The target was dTDP-glucose 4,6-dehydratase from Actinomycetes.

Target sequence: MDRSISGALPFVTTNVLGTQVLLDAARAAGVGRFVHVSTDEVYGSIAEGSWTETWPLAPNSPYAASKAGSDLLALAAHRTHGMDVVVTRCSNNYGPHQFPEKVIPLFVTNLLDGKPVPLYGDGGNVRDWLHVADHCRGIQLVLEKGRSGEVYHIGGGTELSNRELTERLLEACGAGWDMVRPVADRKGHDRRYSLDISKISEELGYSPRVGLADGLAATVAWYRDNRAWWEPLKSRAGL

Starting nanobody, numbered sequentially along the chain: QVQLQESGGGLVQAGGSLRLSCAASGNKYSLRRLGWYRQAPGKEREFVAAISTDGSTRYADSVKGRFTISRDNAKNTVYLQMNSLKPEDTAVYYCASISRGYWGQGTQVTVSS

Computed backbone of the complex, before any changes:
């Protein structure tokens, strides 16, 4: 659920004001490096090809716009104060401990409970899926070896439509398409995200290590084994 | 899925030359930027050279002026011409899809003094 479409102010407060508060505090405390974790959504949508780090920011939602603003504040702190800042922009994360409203844990937890899963629109929206362990490795490489004032993409290298992702999740959960319910598409639903990760690969030696099949199987196992963690969160969110 | 097959490695005397080849296959995004890494025994894998479909290149400082990367976009083949080889160039050389962060199985280059 993208709450920023119906109410943008909390996202601006948290992402824009909150980022500036952290930057000021980090500078006053003499923090050695500030790694600002951001998102591929800041670029908008791309029909062909993949974004490099030099592409203009063109967010299509209030959430994405608030993240773009926070990116620019972090980069401005570097330019203005000489602060050691590095920005990361990641593709869509998945793995253990993800909040159950996100598509992968929502589908997994619904399927584990024998409940149907929603497929929005034609299911043609494309994302690059990044296992959280690979994301954490990318962040650590940037922290240790990234060049100050630079932006690095961190991606999983596997683009899927939502329809293709659904097929993979059904297979991993032992379910069929009879569990899938079509629903009307969302406003502001970006068509395709795609990151080029050449910079982090060339400069820092990053590559994804978790293949999607293994990563999804491990994610399903984690949610099966950790019901006590996700069930209260799902209930509180009305999912 | 990217498939990368290196060839052209071998033993060469210091000052000599070798030409590595890499046959690549995959989708157009995976093949946009291809290149070479190398790993000497007991050392971390390091970047050597990269080339994009538009011909733009980048070289590690340690190989500039001695190595030349090129590609044939029609065949999706990448070449590394290595001249003035030194013993410190001894390593396994990996062809890579740099766009997606994947490496092939590698080819051994040994430079004897």

Every structure and effect on binding described here came from computation, not experiment.

The first trial swapped R to Y at position 58 of the binder, and predicted affinity fell sharply relative to the template, meaning the best design so far. In CDR2, R58 had formed a salt bridge with target E202, whereas the variant could not be placed reliably. A rigid, neutral ring probably substituted poorly for a long, positive side chain beside this acidic helix.

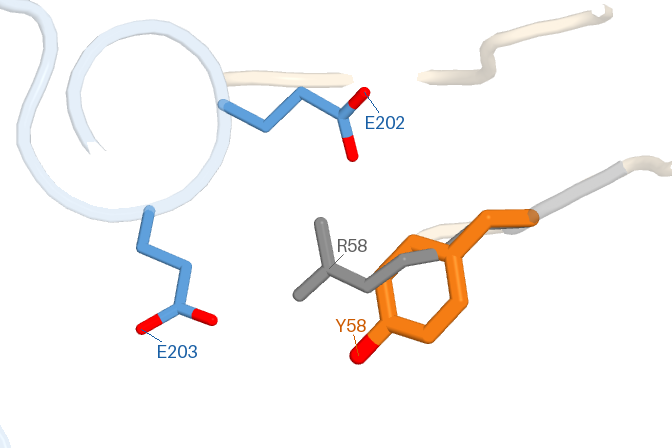
R to Y at position 58, overlaid on the template pose near target E202 and E203, with the old side chain gray, the new one orange and target residues blue. The close-ups each come from a single predicted structure, whose polar contacts are dashed; only those that persist from model to model count as bonds in the text.

The next trial combined A to H at position 50 with R to N at position 58, and the binder was predicted to be far looser than the template. A50, also in CDR2, had only grazed target E202, the partner of binder R58. No dependable pose emerged, and crowding at one position could not be distinguished from lost reach at the other.

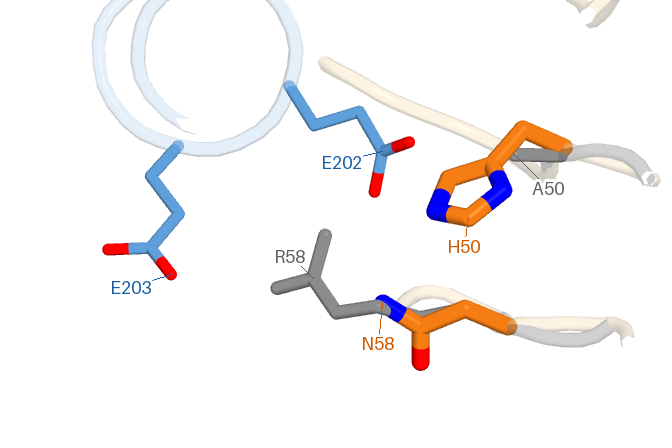
A to H at position 50 and R to N at position 58, overlaid near target E202 and E203.

Predicted affinity after R to N at position 33 was greatly reduced. In CDR1, R33 had lain against target E202 and formed a salt bridge with it. The variant's placement was uncertain, but the short, neutral N presumably lacked both the reach and the charge for that role.

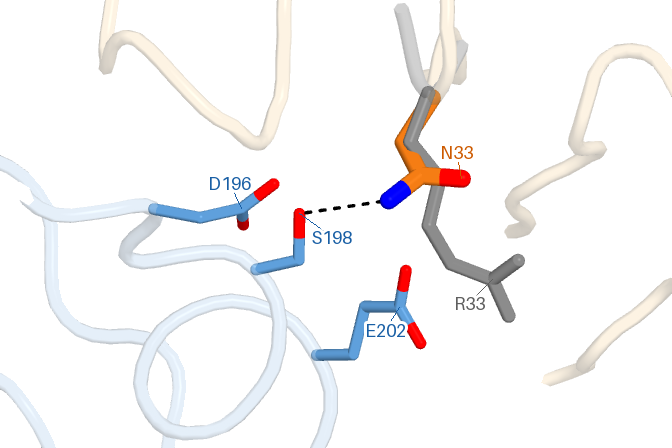
R to N at position 33, with target D196, S198 and E202.

With R to E at position 33, computed affinity dropped far below the template's. No convincing complex formed in the model. The swap put a negative charge where R33 had paired with target E202, so repulsion was plausible, although the neutral swap suggested that losing R was damaging enough.

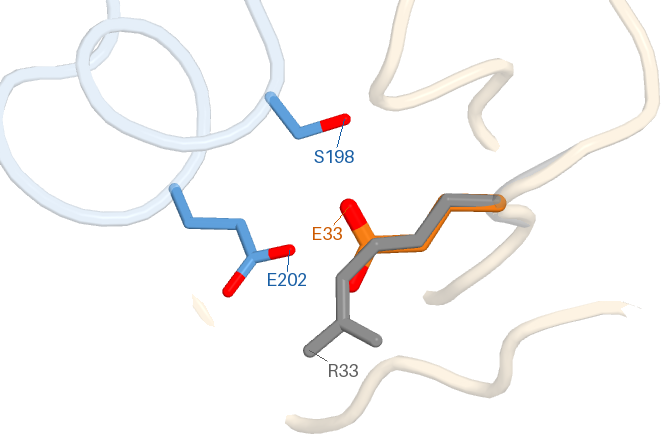
R to E at position 33, overlaid near target S198 and E202.

Swapping R to L at position 32 and G to V at position 101 gave a binder expected to be much looser. R32 in CDR1 had made a salt bridge to target D196 and a hydrogen bond to S198, while G101 in CDR3 had skimmed target I197, S201 and Y206 through P208. The nonpolar L could supply neither bond, but with two swaps and no trustworthy pose, the cause stayed open.

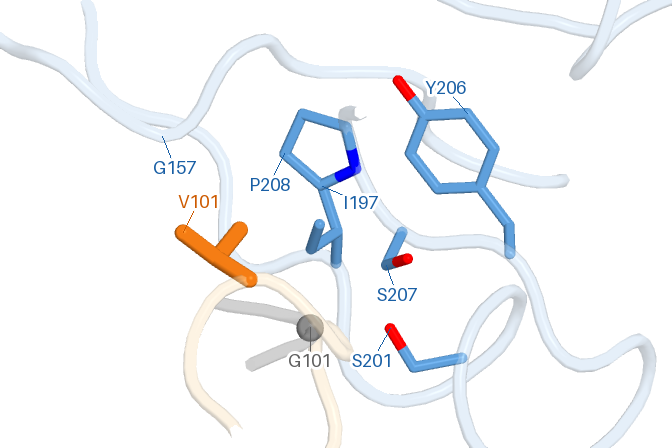
G to V at position 101, overlaid near target I197, S201 and S207.

Modelled affinity after Y to K at position 29 was reduced. Y29 in CDR1 had rested on target loop residues E48 and G49 and hydrogen-bonded to the G49 backbone. The variant had no clear placement despite offering a charge complementary to target E48, suggesting that the ring's broad surface mattered more.

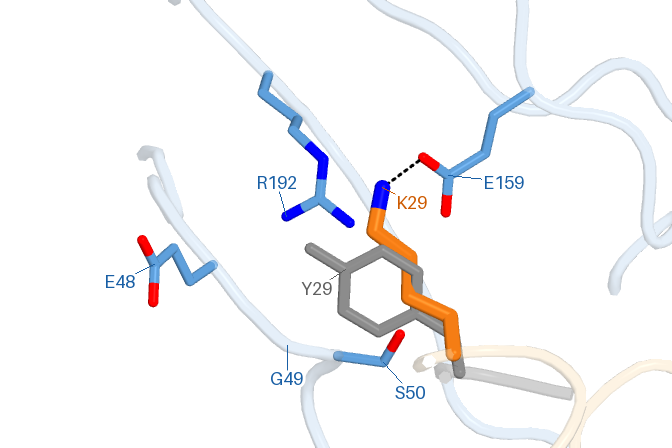
Y to K at position 29, with target E48, G49 and S50.

With I to K at position 98, predicted affinity decreased steeply. I98 in CDR3 had packed against target helix residues S198 and E202, its backbone hydrogen-bonding to target S201. The variant could not be positioned with confidence, perhaps because a charged group was costly to bury against the helix.

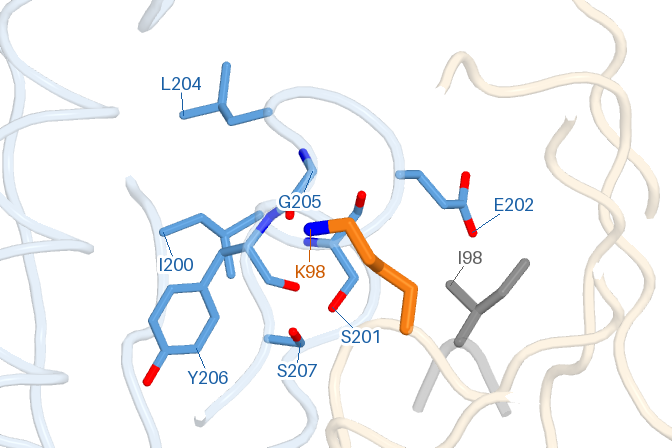
I to K at position 98, overlaid near target S201 and E202.

Pairing I to K at position 98 with Y to P at position 102 left the binder far looser in the prediction. Y102 in CDR3 had leaned on target P208, and neither its replacement nor K98 could be located reliably. Since K98 alone had been very damaging, the trial revealed little about P102.

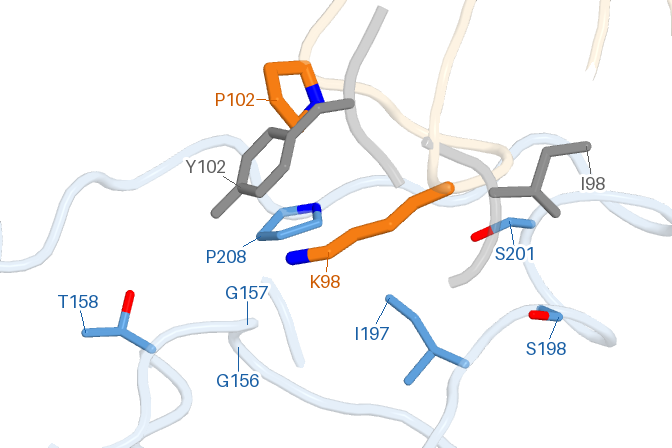
I to K at position 98 and Y to P at position 102, overlaid near target S198, S201 and P208.

Predicted affinity after I to L at position 98 improved, and this variant became the template. L98 packed against target S198 and S201 instead of S198 and E202, kept the backbone bond to S201 and added a backbone-to-backbone bond with S198. Binder Y102 gained hydrogen bonds to target G157 and T158, and binder R33 shifted its packing from target E202 to S198. Moving the side-chain branch one carbon outward may have let CDR3 settle more comfortably.

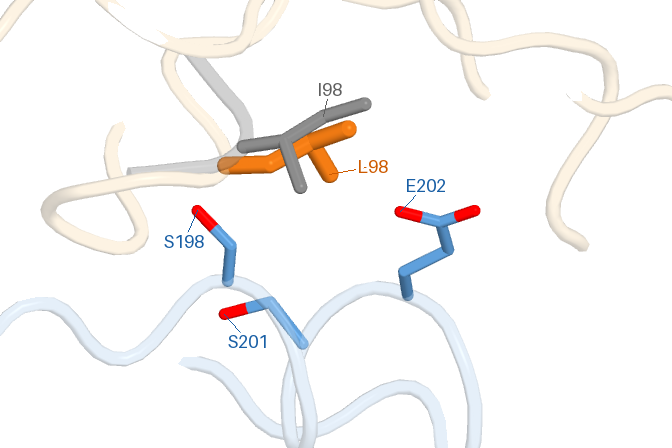
I to L at position 98, with target S198, S201 and E202.

With R to H at position 32 and S to P at position 99, computed affinity increased, and both swaps entered the template. H32 made a hydrogen bond to target D196, replacing the salt bridge there and the bond to S198. In CDR3, P99 gave up the hydrogen bonds from S99 to target D196 and S198, but packed against D196 and kept the backbone pairing with target I197. Its ring may have steadied the loop, though neither swap was tested alone.

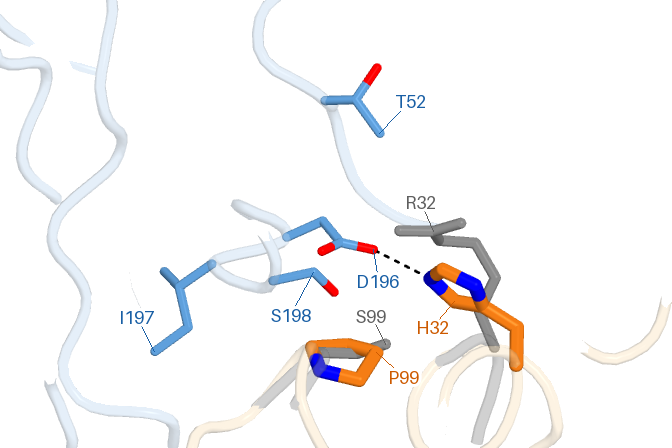
R to H at position 32 and S to P at position 99, with target D196, I197 and S198.

A trial of Y to R at position 29 with G to K at position 101 yielded a binder predicted to be much looser. Y29 had covered target E48 and G49 and hydrogen-bonded to E48, while G101 had lightly brushed target I197, S201, S207 and P208. The variant's pose was unresolved. Losing the ring probably contributed, as before, but the share due to K101 was unknown.

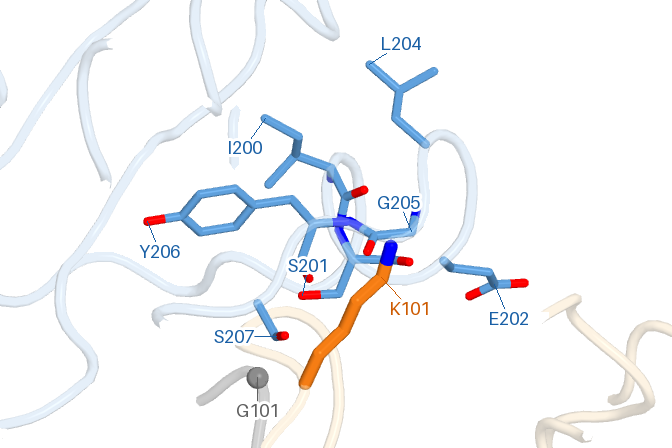
G to K at position 101, overlaid near target S201, Y206 and S207.

Modelled affinity after G to L at position 101 improved, and the swap was carried forward. Where G101 had scarcely made contact, L101 nestled against target I197, S201 and S207, apparently filling vacant space with a nonpolar side chain. Binder R100 gained a salt bridge to target D128, and binder R58 gained packing on target E203. The improvement came even though R58 lost its salt bridge to target E202 and binder H32 its bond to target D196.

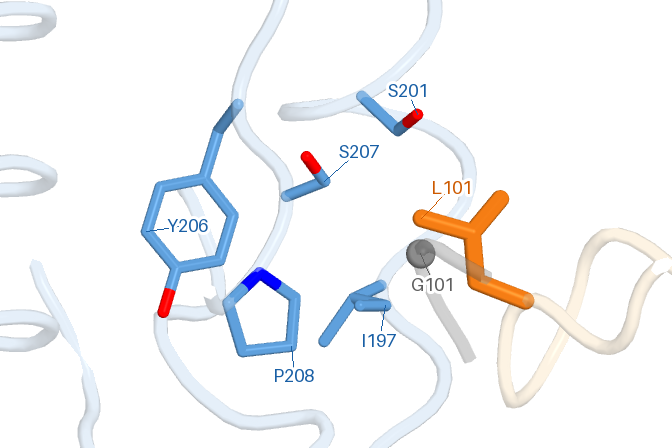
G to L at position 101, with target I197, S201 and S207.

With Y to S at position 29, predicted affinity decreased relative to the template. The small S29 still touched target G49 but lost both the packing and the hydrogen bond with E48. Gains elsewhere, including a restored salt bridge from binder R58 to target E202, did not compensate, again suggesting that this loop suited a large ring.

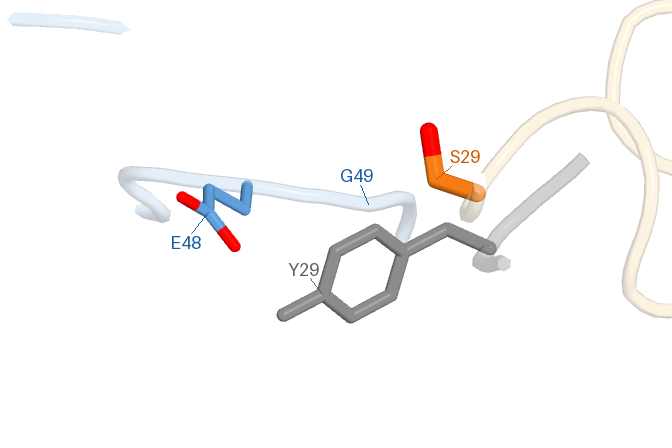
Y to S at position 29, with target E48 and G49.

Swapping R to S at position 58 and P to I at position 99 gave a binder expected to be far looser. S58 hydrogen-bonded to target E202 but lacked the packing of R58 along E202 and E203, whereas I99 kept the contacts of P99. Binder R100 lost its salt bridge to target D128 and its bond to the G157 backbone, and approached the like-charged target R192. Either lost packing or a less constrained CDR3 could have been responsible.

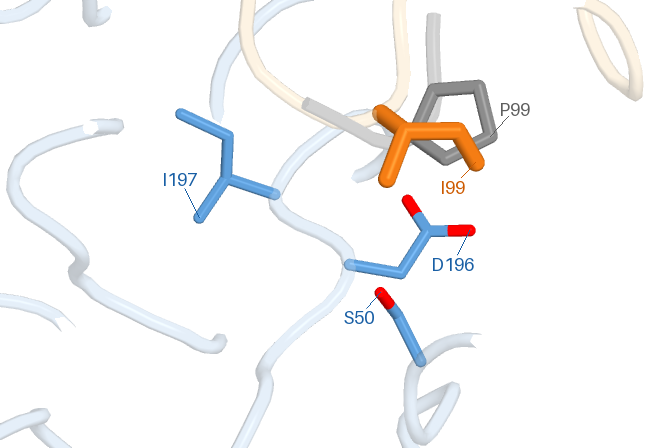
P to I at position 99, with target S50, D196 and I197.

Computed affinity after R to E at position 100 and L to F at position 101 was greatly reduced. R100 had formed salt bridges with target D128 and E159 and hydrogen bonds to the G157 and L195 backbones, and L101 had sat against target I197, S201 and S207. No credible pose remained. Reversing the charge beside acidic residues was a likely cause, although the bulkier F might also have fitted poorly.

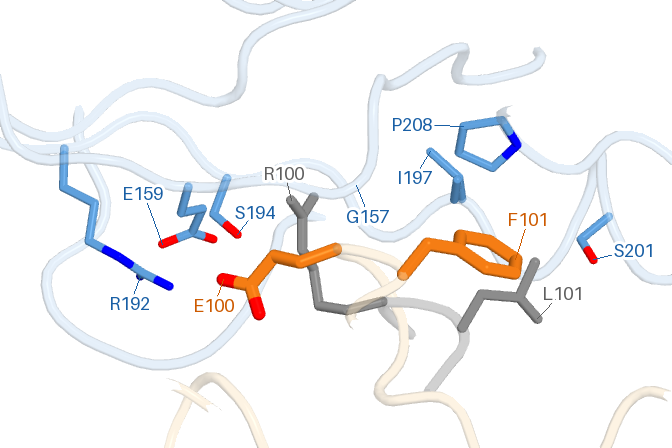
R to E at position 100 and L to F at position 101, with target E159, I197 and S201.

With L to I at position 98, predicted affinity fell far below the template's. L98 had by then packed against target S198 and E202, but I98 reached only S198. Binder R58 also lost its packing on target E203, and binder R100 its bond to the target G157 backbone. As in the earlier comparison of these isomers, branching close to the backbone seemed to suit the site less well.

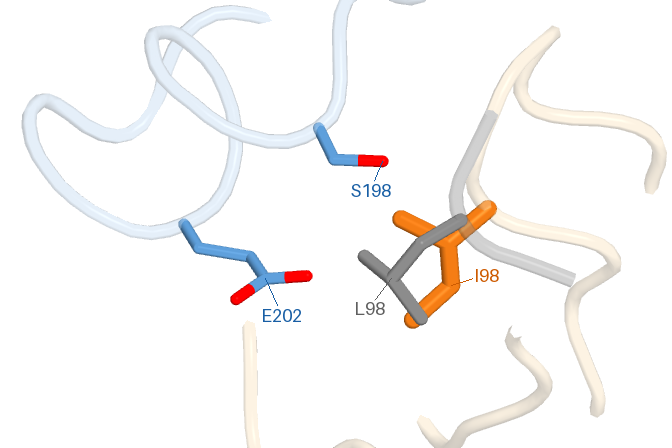
L to I at position 98, with target S198 and E202.

The best design therefore carried H32, L98, P99 and L101. Its interface was modelled with confidence, and it was predicted to bind far more tightly than the starting nanobody.

Final sequence: QVQLQESGGGLVQAGGSLRLSCAASGNKYSLHRLGWYRQAPGKEREFVAAISTDGSTRYADSVKGRFTISRDNAKNTVYLQMNSLKPEDTAVYYCASLPRLYWGQGTQVTVSS

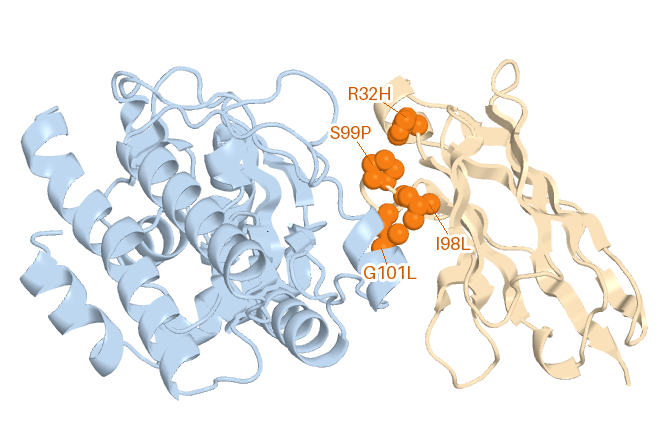
The final complex, with the target pale blue, the binder pale orange and side chains that differ from the start as orange spheres.

Overall, the predictions favored long, positive side chains facing the target's acidic patches: binder R33 and R58 at the helix bearing E202 and E203, and binder R100 at D128 and E159. They favored L at binder positions 98 and 101 for packing around target I197, S198 and S201, and Y at position 29 against target E48 and G49. Binder P99, paired by its backbone with target I197, was supported only together with H32. Framework Y37, F47 and E44 met target S201, E202 and R209 respectively, but were never varied. The predictions argued against replacing R33 or R58, removing the ring at position 29 or putting K or I at position 98 and, less certainly, against an acid at position 100.